An isoleucine stands out on a loop of the target, a secreted glycoprotein from Natronomonas, offering a hydrophobic side chain amid many charged ones. A 94-residue minibinder lays its second and third helices against this loop and the neighboring strands.

Target sequence: MRRDYFTLETAGVTAEESEEPSVSITYEGPTDELETRLRRDDGQLDGDGVDVAYRLHEPLDTDAPAGVFAVSDRITGEYVLEVNATSAPVLSVVEAASADADGRYRLVIETDGGTRLAEYDKSTLLVYDGDGNLLRDRSLIPSGVEI

Starting binder sequence: SKAEEEAAKEAARKEIRKLLAELQKAMKAAEEEAKKRGKEEEVKDDLFYLSMQFKRMSKNMENPRISYKKLMRMYNFAKDQIAKAKQVFEAAQQ

Predicted structure:
């Protein structure tokens, strides 16, 4: 599935925003293909059925460092979608979720026509550098969870 | 029966372990070829995804509560990822 079919936006990341931290992914490609990836043979993947990761492709000290935001099948690691995104919005969601005592954020997947394809309540977002190393101090990891 | 289901799951786990060992070997071969050819940056993302998938499957297959259907999905995906690792090896040779 092509990365350029997806765009990523964030909300609820500033102190002035009253809404929960969220990531919204808009899909502009063939709807039936994404719906199939979201609906496995054993039912629709739920929040426990998907994992969320962000991998930097540039060092954090570059101007507007970029990376890839990915949603994957928790069981196999097969990806459902990937979207190119600059790091600042993604890291802001991690920071806002951490600061909001519950450590949670919302992930929404929708069409460009506004049809909601999936919505997940998440407490984990793993951030990796370009070499594949987990950046724990930039990640959202629930207390007591082993990665 | 429950005993038959657990036996089928364990048989599936044995096959998945063989596939994961093959996958790990194919991934190592692709990594070594890329280093040899100076192609490390070109295959880095593919190897990252394969490594993550290998770890995910290795962990989840041992979960005693996993369903047979999920084990069979894992079996089929592991076969696909072996083929992908071989493609990464071939791309590194280019």
């Amino acid at each position: 599935m092509r990365r350029d079919y997806f765009t990523l936006e964030t909300a609820g990341v500033t102190a002035e925003e009253s809404e929960e931290p969220s990531v919204s992914i808009t899909y502009e490609g063939p709807t039936d293909e994404l719906e199939t990836r979201l609906r496995r043979d054993d039912g629709q993947l739920d929040g426990d059925g998907v994992d969320v990761a962000y991998r930097l492709h540039e060092p954090l000290d570059t101007d507007a460092p970029a990376g890839v935001f990915a949603v994957s099948d928790r069981i196999t690691g097969e990806y459902v979608l990937e979207v190119n995104a600059t790091s600042a919005p993604v890291l802001s969601v991690v920071e806002a979720a951490s600061a909001d005592a519950d450590g949670r954020y919302r992930l929404v997947i929708e069409t460009d026509g506004g049809t909601r394809l999936a919505e997940y309540d998440k407490s984990t977002l793993l951030v990796y550098d370009g070499d594949g190393n987990l950046l724990r101090d930039r990640s959202l990891i629930p207390s007591g969870v082993e990665i | 029966s429950k005993a038959e289901e657990e036996a089928a799951k364990e048989a599936a786990r044995k096959e998945i372990r063989k596939l994961l060992a093959e996958l790990q070997k194919a991934m190592k071969a692709a990594e070594e070829e890329a280093k040899k050819r100076g192609k490390e940056e070109e295959v880095k993302d593919d190897l990252f995804y394969l490594s993550m998938q290998f770890k995910r499957m290795s962990k989840n297959m041992e979960n005693p509560r996993i369903s047979y259907k999920k084990l069979m999905r894992m079996y089929n995906f592991a076969k696909d990822q072996i083929a992908k690792a071989k493609q990464v090896f071939e791309a590194a040779q280019q």

All structures and binding changes described here are a computational model's predictions, not experimental observations. Each round makes one or more swaps in the parent sequence, the best design so far, and these carry forward only if the variant comes out ahead.

What does D45Y do, given that the binder's Asp45, on helix 2, forms a salt bridge with target Arg55? Predicted affinity falls sharply. The model finds no reliable placement for the binder, plausibly because tyrosine removes the negative charge and adds bulk.

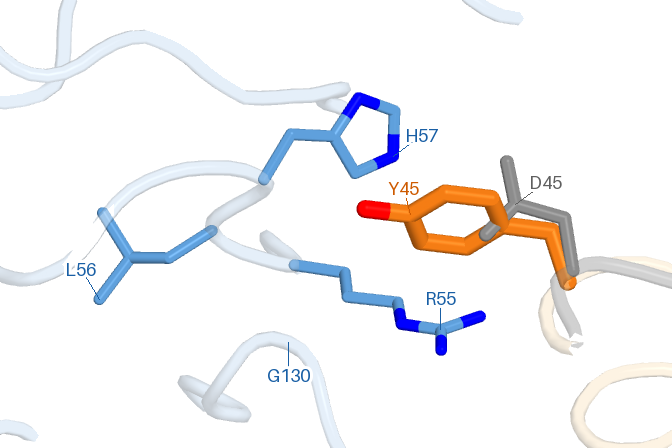
D45Y overlaid on the parent's pose near target Arg55 and His57, with the old side chain gray, the new one orange and target residues blue. Throughout, dashed lines are the polar contacts of just the one model drawn; the text goes by what most predictions agree on, which may be fewer bonds.

How does D45K fare, with lysine replacing that same partner of target Arg55? It comes out far behind in the prediction, and its pose is uncertain. A positive side chain here would probably be repelled by the arginine.

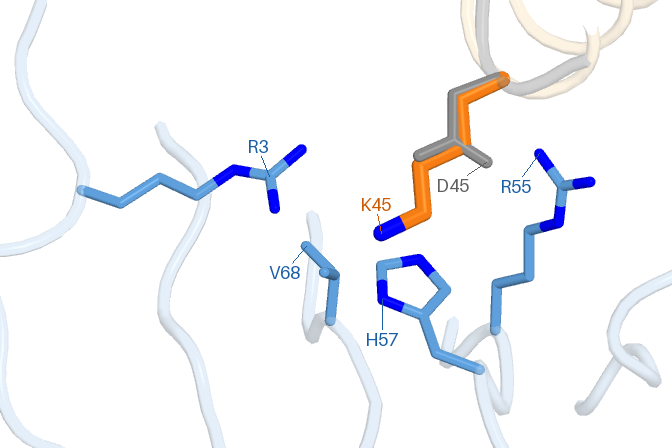
D45K overlaid on the parent's pose near target Arg3, Arg55 and His57.

Binder Gln53, on helix 2, rests against target Gly77 and hydrogen-bonds to its backbone, so what follows from Q53D? The swap is predicted to impair binding severely. No dependable complex emerges, but aspartate is shorter, charged and unable to donate a hydrogen bond, any of which could matter.

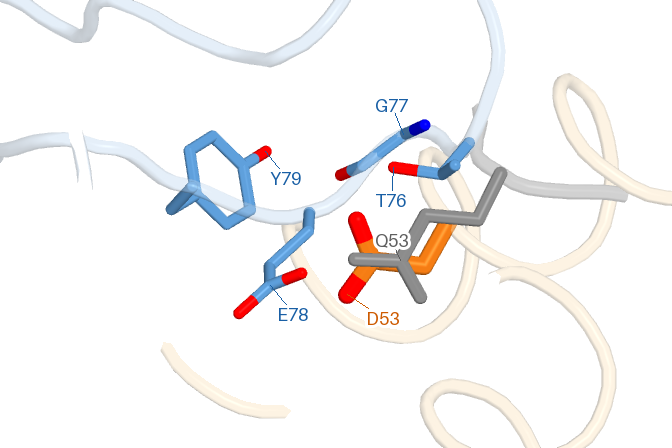
Q53D beside target Thr76, Gly77 and Glu78.

What about K44T with F48I on helix 2, where Lys44 engages target Asp131 and the Gly130 backbone, and Phe48 lies against target Arg55, Tyr128 and Gly132? Predicted affinity decreases greatly, leaving the binder's position unresolved. Losing the lysine's charge or the flat aromatic ring could each be responsible.

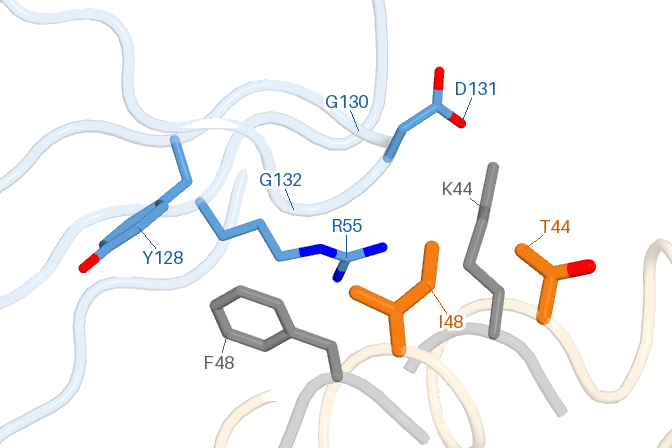
K44T and F48I among target Arg55, Tyr128, Asp131 and Gly132.

How does R56F affect helix 2, whose Arg56 pairs with target Asp51, hydrogen-bonds to the Asp73 backbone and runs along the target loop from Arg74 to Gly77? Predicted affinity falls steeply. The ring still touches target Asp51, Thr76 and Gly77, but makes neither the salt bridge nor the hydrogen bond, which likely explains the drop. Elsewhere, binder Lys44 loses its bridge to target Asp131, and binder Met52 trades target Gly77 for Tyr128.

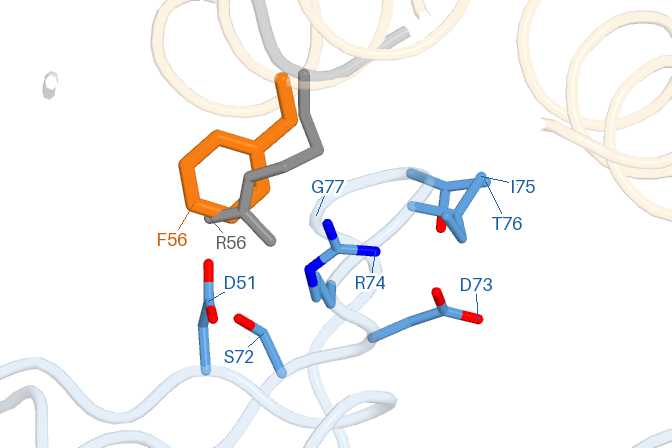
R56F with target Asp51 and the stretch from Ser72 to Gly77.

What if R56N replaces that loop-hugging arginine while F77I replaces a helix 3 ring that contacts target Thr76 and Glu78? The pair comes out far behind in the prediction. Binder Ile77 keeps the ring's partners, whereas Asn56 only grazes target Asp51 and the loop, making it the likelier cause. Among other shifts, binder Met57 leaves target Thr76, binder Arg73 loses its bridge to target Asp73, and binder Asp45 gains target Arg3 and His57.

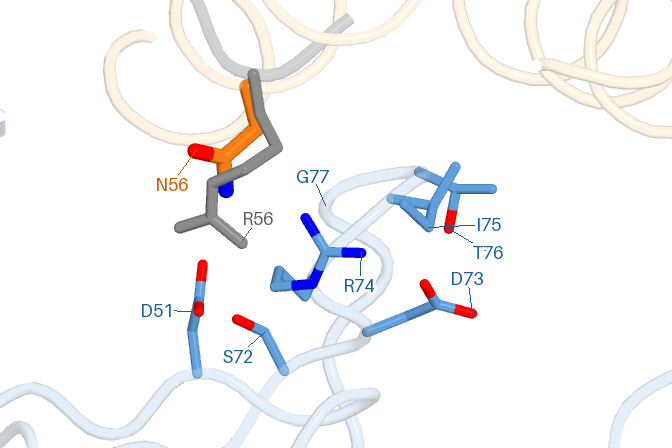
R56N with target Asp51, Arg74, Ile75 and Gly77.

Binder Arg73, on helix 3, leans on target Arg40 and forms salt bridges with target Asp42 and Asp73, so how does R73Q fare alongside D45Y, opposite target Arg55? Predicted affinity decreases sharply, with no trustworthy pose. Because D45Y does this alone, the round says little about the glutamine.

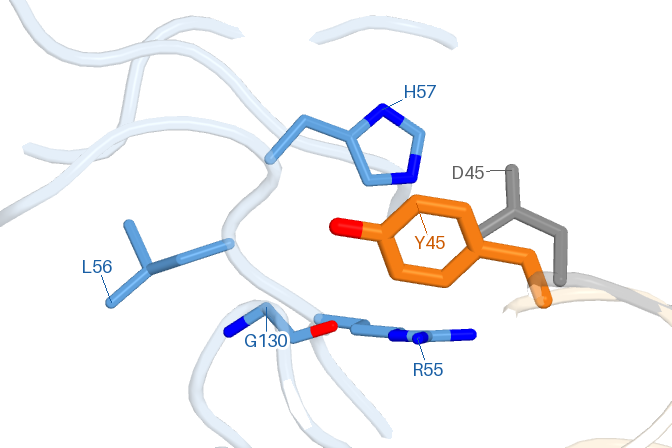
D45Y superimposed on the parent's pose beside target Arg55, Leu56 and His57.

What comes of M52H with M74Q, when Met52 on helix 2 touches target Gly77 and Met74 on helix 3 just brushes target Ile75 and Thr76? Together they are predicted to impair binding greatly, and the model cannot settle on a complex. Both swaps make hydrophobic positions more polar, a possible cost that cannot be assigned to either alone.

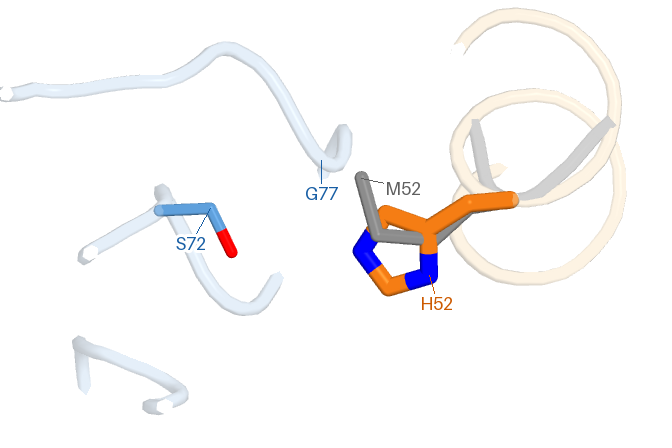
M52H overlaid on the parent's pose near target Ser72 and Gly77.

How do F48W and F77D fare, changing the binder rings that meet target Tyr128 and Glu78, respectively? The variant lands far behind in the prediction, without a clear binding mode. Tryptophan may be too large for its site, or aspartate may be repelled by target Glu78.

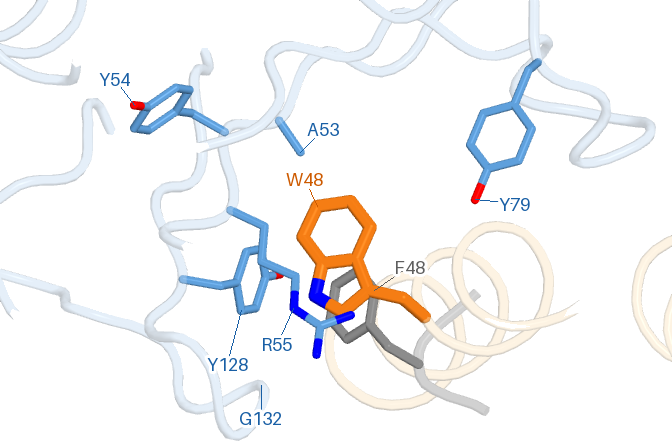
F48W among target Arg55, Tyr79, Tyr128 and Gly132.

What does Q53N do to the binder amide that hydrogen-bonds to the backbone of target Gly77? Predicted affinity falls a long way, and the placement becomes unreliable. Asparagine keeps the amide but, like aspartate, is a carbon shorter than glutamine, suggesting that reach matters here.

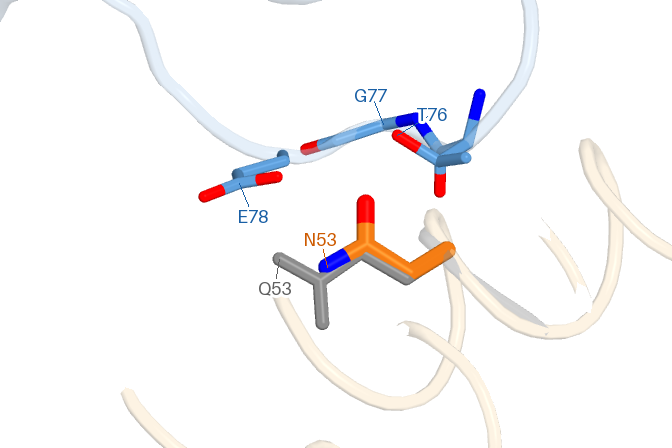
Q53N overlaid on the parent's pose beside target Thr76, Gly77 and Glu78.

Asn60, on helix 2, hydrogen-bonds to the backbone of target Arg74 and Ile75, so what happens when N60W joins R73Q, opposite target Asp42 and Asp73? The combination is predicted to impair binding heavily. No convincing structure results; tryptophan may crowd the loop and glutamine cannot form salt bridges, but their effects are not separated.

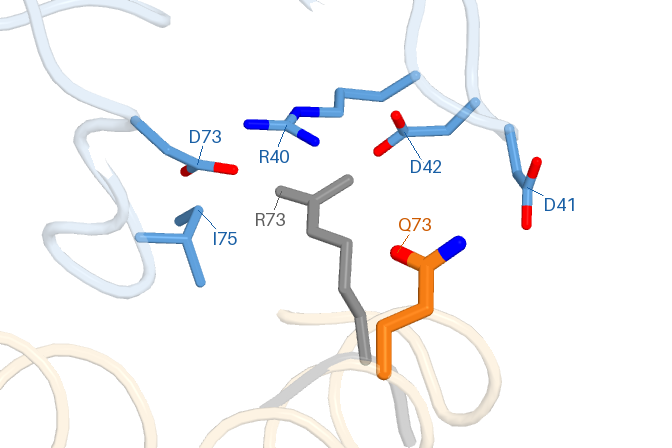
R73Q overlaid on the parent's pose near target Arg40, Asp42 and Asp73.

What follows from R56D with R73D, at the binder arginines that pair with target Asp51, Asp42 and Asp73? Predicted affinity decreases steeply. The new contacts are uncertain, but placing carboxylates opposite carboxylates probably turns attraction into repulsion.

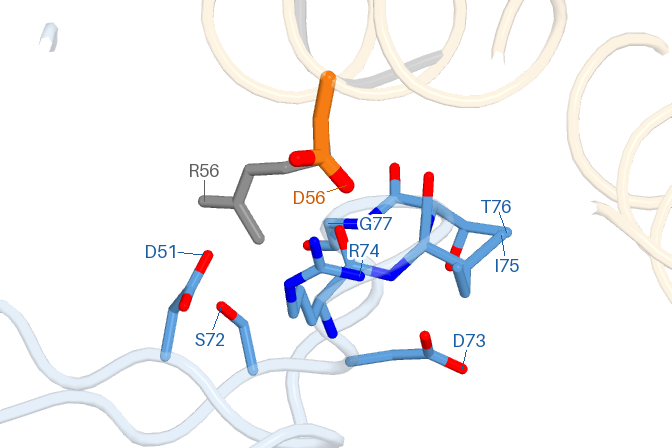
R56D overlaid on the parent's pose near target Asp51, Asp73 and Arg74.

How does F48E fare, putting a carboxylate where the binder's ring meets target Arg55, Tyr128 and Gly132? It comes out far behind in the prediction, with no well-defined pose. Although glutamate could in principle pair with the arginine, this patch seems to favor a broad nonpolar face.

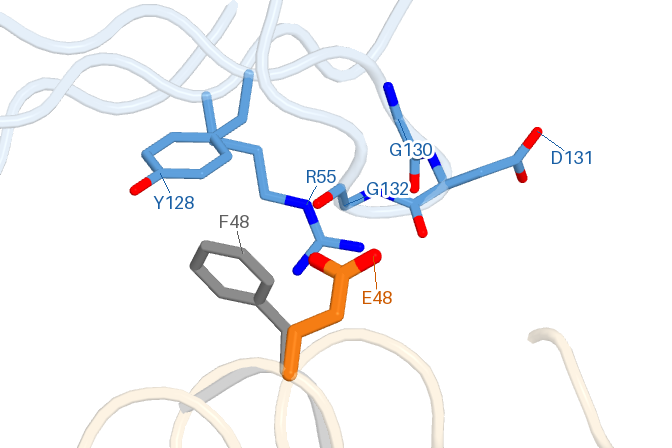
F48E overlaid on the parent's pose among target Arg55, Tyr128 and Gly132.

What does M74W do on helix 3, where methionine only skims target Ile75 and Thr76? Predicted affinity falls greatly, and the binder cannot be placed with confidence. The rigid indole may need more room than the loop leaves.

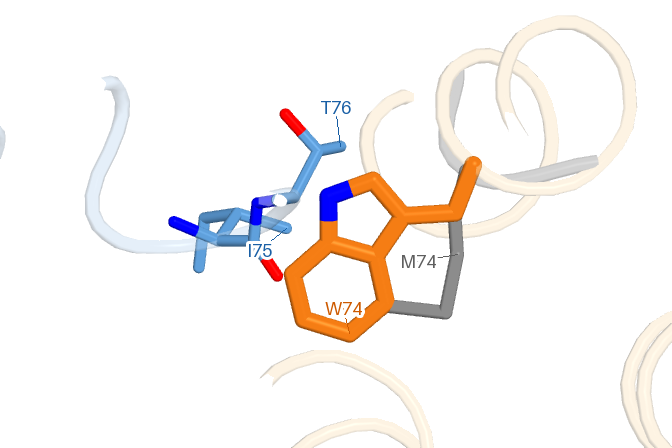
M74W overlaid on the parent's pose beside target Ile75 and Thr76.

What about F48D, at the binder ring facing target Tyr128, together with K69Y, at a helix 3 lysine touching target Asp41? These swaps are predicted to impair binding severely, leaving the complex ill-defined. The F48E result suggests that an acid in place of the ring could suffice, so the tyrosine's effect remains unknown.

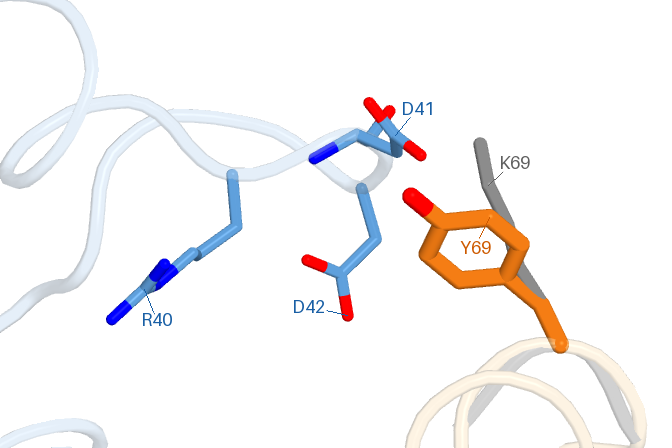
K69Y overlaid on the parent's pose near target Arg40, Asp41 and Asp42.

How does the binder respond to D45P and R73H, which replace its salt-bridge partners for target Arg55 and for target Asp42 and Asp73? Predicted affinity decreases sharply, and no credible arrangement appears. Both charges are largely or wholly lost, and proline may also distort helix 2.

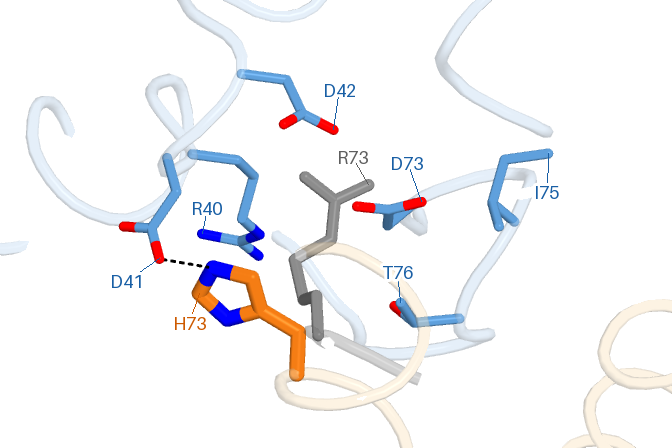
R73H among target Arg40, Asp42, Asp73 and Ile75.

What comes of D45E with M74I, at the binder aspartate paired with target Arg55 and the methionine that grazes target Ile75 and Thr76? Predicted affinity rises, and both swaps enter the parent sequence. Binder Glu45 bridges to target Arg3 instead of Arg55 and hydrogen-bonds to target His57, though it lies near the like-charged target Glu82. Binder Ile74 nestles against target Ile75, as binder Arg73 now does too. A longer acid, snugger hydrophobic contact or both could account for the gain.

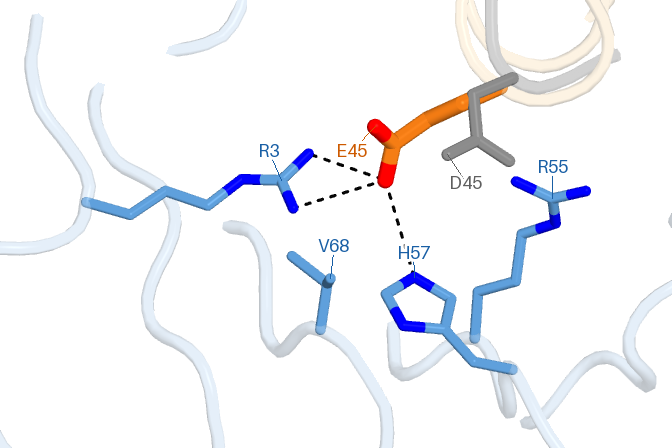
D45E with target Arg3, Arg55 and His57.

What does Y49K do in this new parent sequence, where Tyr49 on helix 2 hydrogen-bonds to target Glu82? It is predicted to improve binding and is kept. Binder Lys49 forms a salt bridge with target Glu82 and lies along target Tyr79, while binder Met52 gains contact with target Tyr128. The new charge pair appears to outweigh the lysine's closeness to target Arg3.

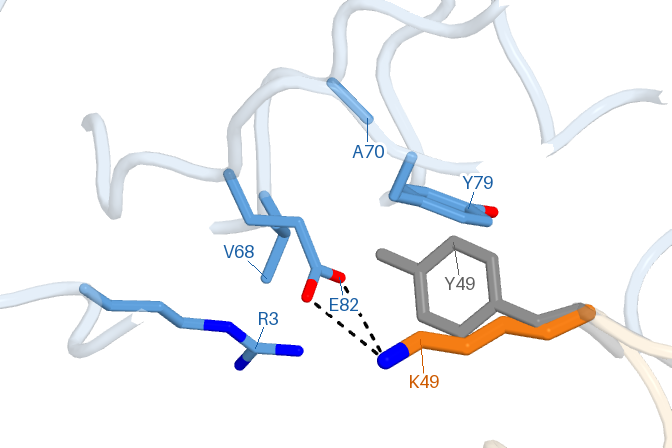
Y49K with target Arg3, Tyr79 and Glu82.

The best design in the series carries D45E, Y49K and M74I. It comes out far ahead of the start in the prediction, with a confidently modelled interface.

Final binder sequence: SKAEEEAAKEAARKEIRKLLAELQKAMKAAEEEAKKRGKEEEVKEDLFKLSMQFKRMSKNMENPRISYKKLMRIYNFAKDQIAKAKQVFEAAQQ

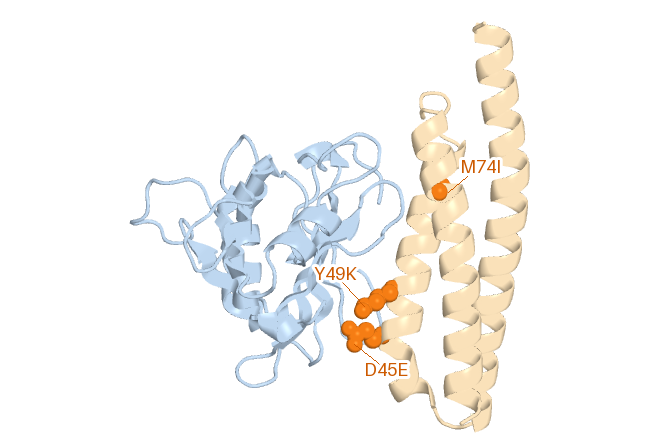
The whole final complex, with the target pale blue, the binder pale orange and the side chains that differ from the start as orange spheres.

The predictions favor a binder that grips the target loop from Arg74 to Gly77 with both helices. On helix 2, that means glutamine at 53 and asparagine at 60 for backbone hydrogen bonds, plus arginine at 56 reaching target Asp51. On helix 3, the best design sets a moderately sized hydrophobic residue at 74 against target Ile75, phenylalanine at 77 against target Thr76, and arginine at 73 by target Asp42 and Asp73. Binder positions 60, 73 and 77 change only alongside other swaps, so their preferences are less certain.

Over the neighboring strands, the predictions favor phenylalanine at binder position 48, an acid at 45 near the target's arginines, and lysine at 49 opposite target Glu82. They disfavor removing or reversing the charge at 45 or 56, shortening the side chain at 53, placing an acid at 48, and putting tryptophan at 74.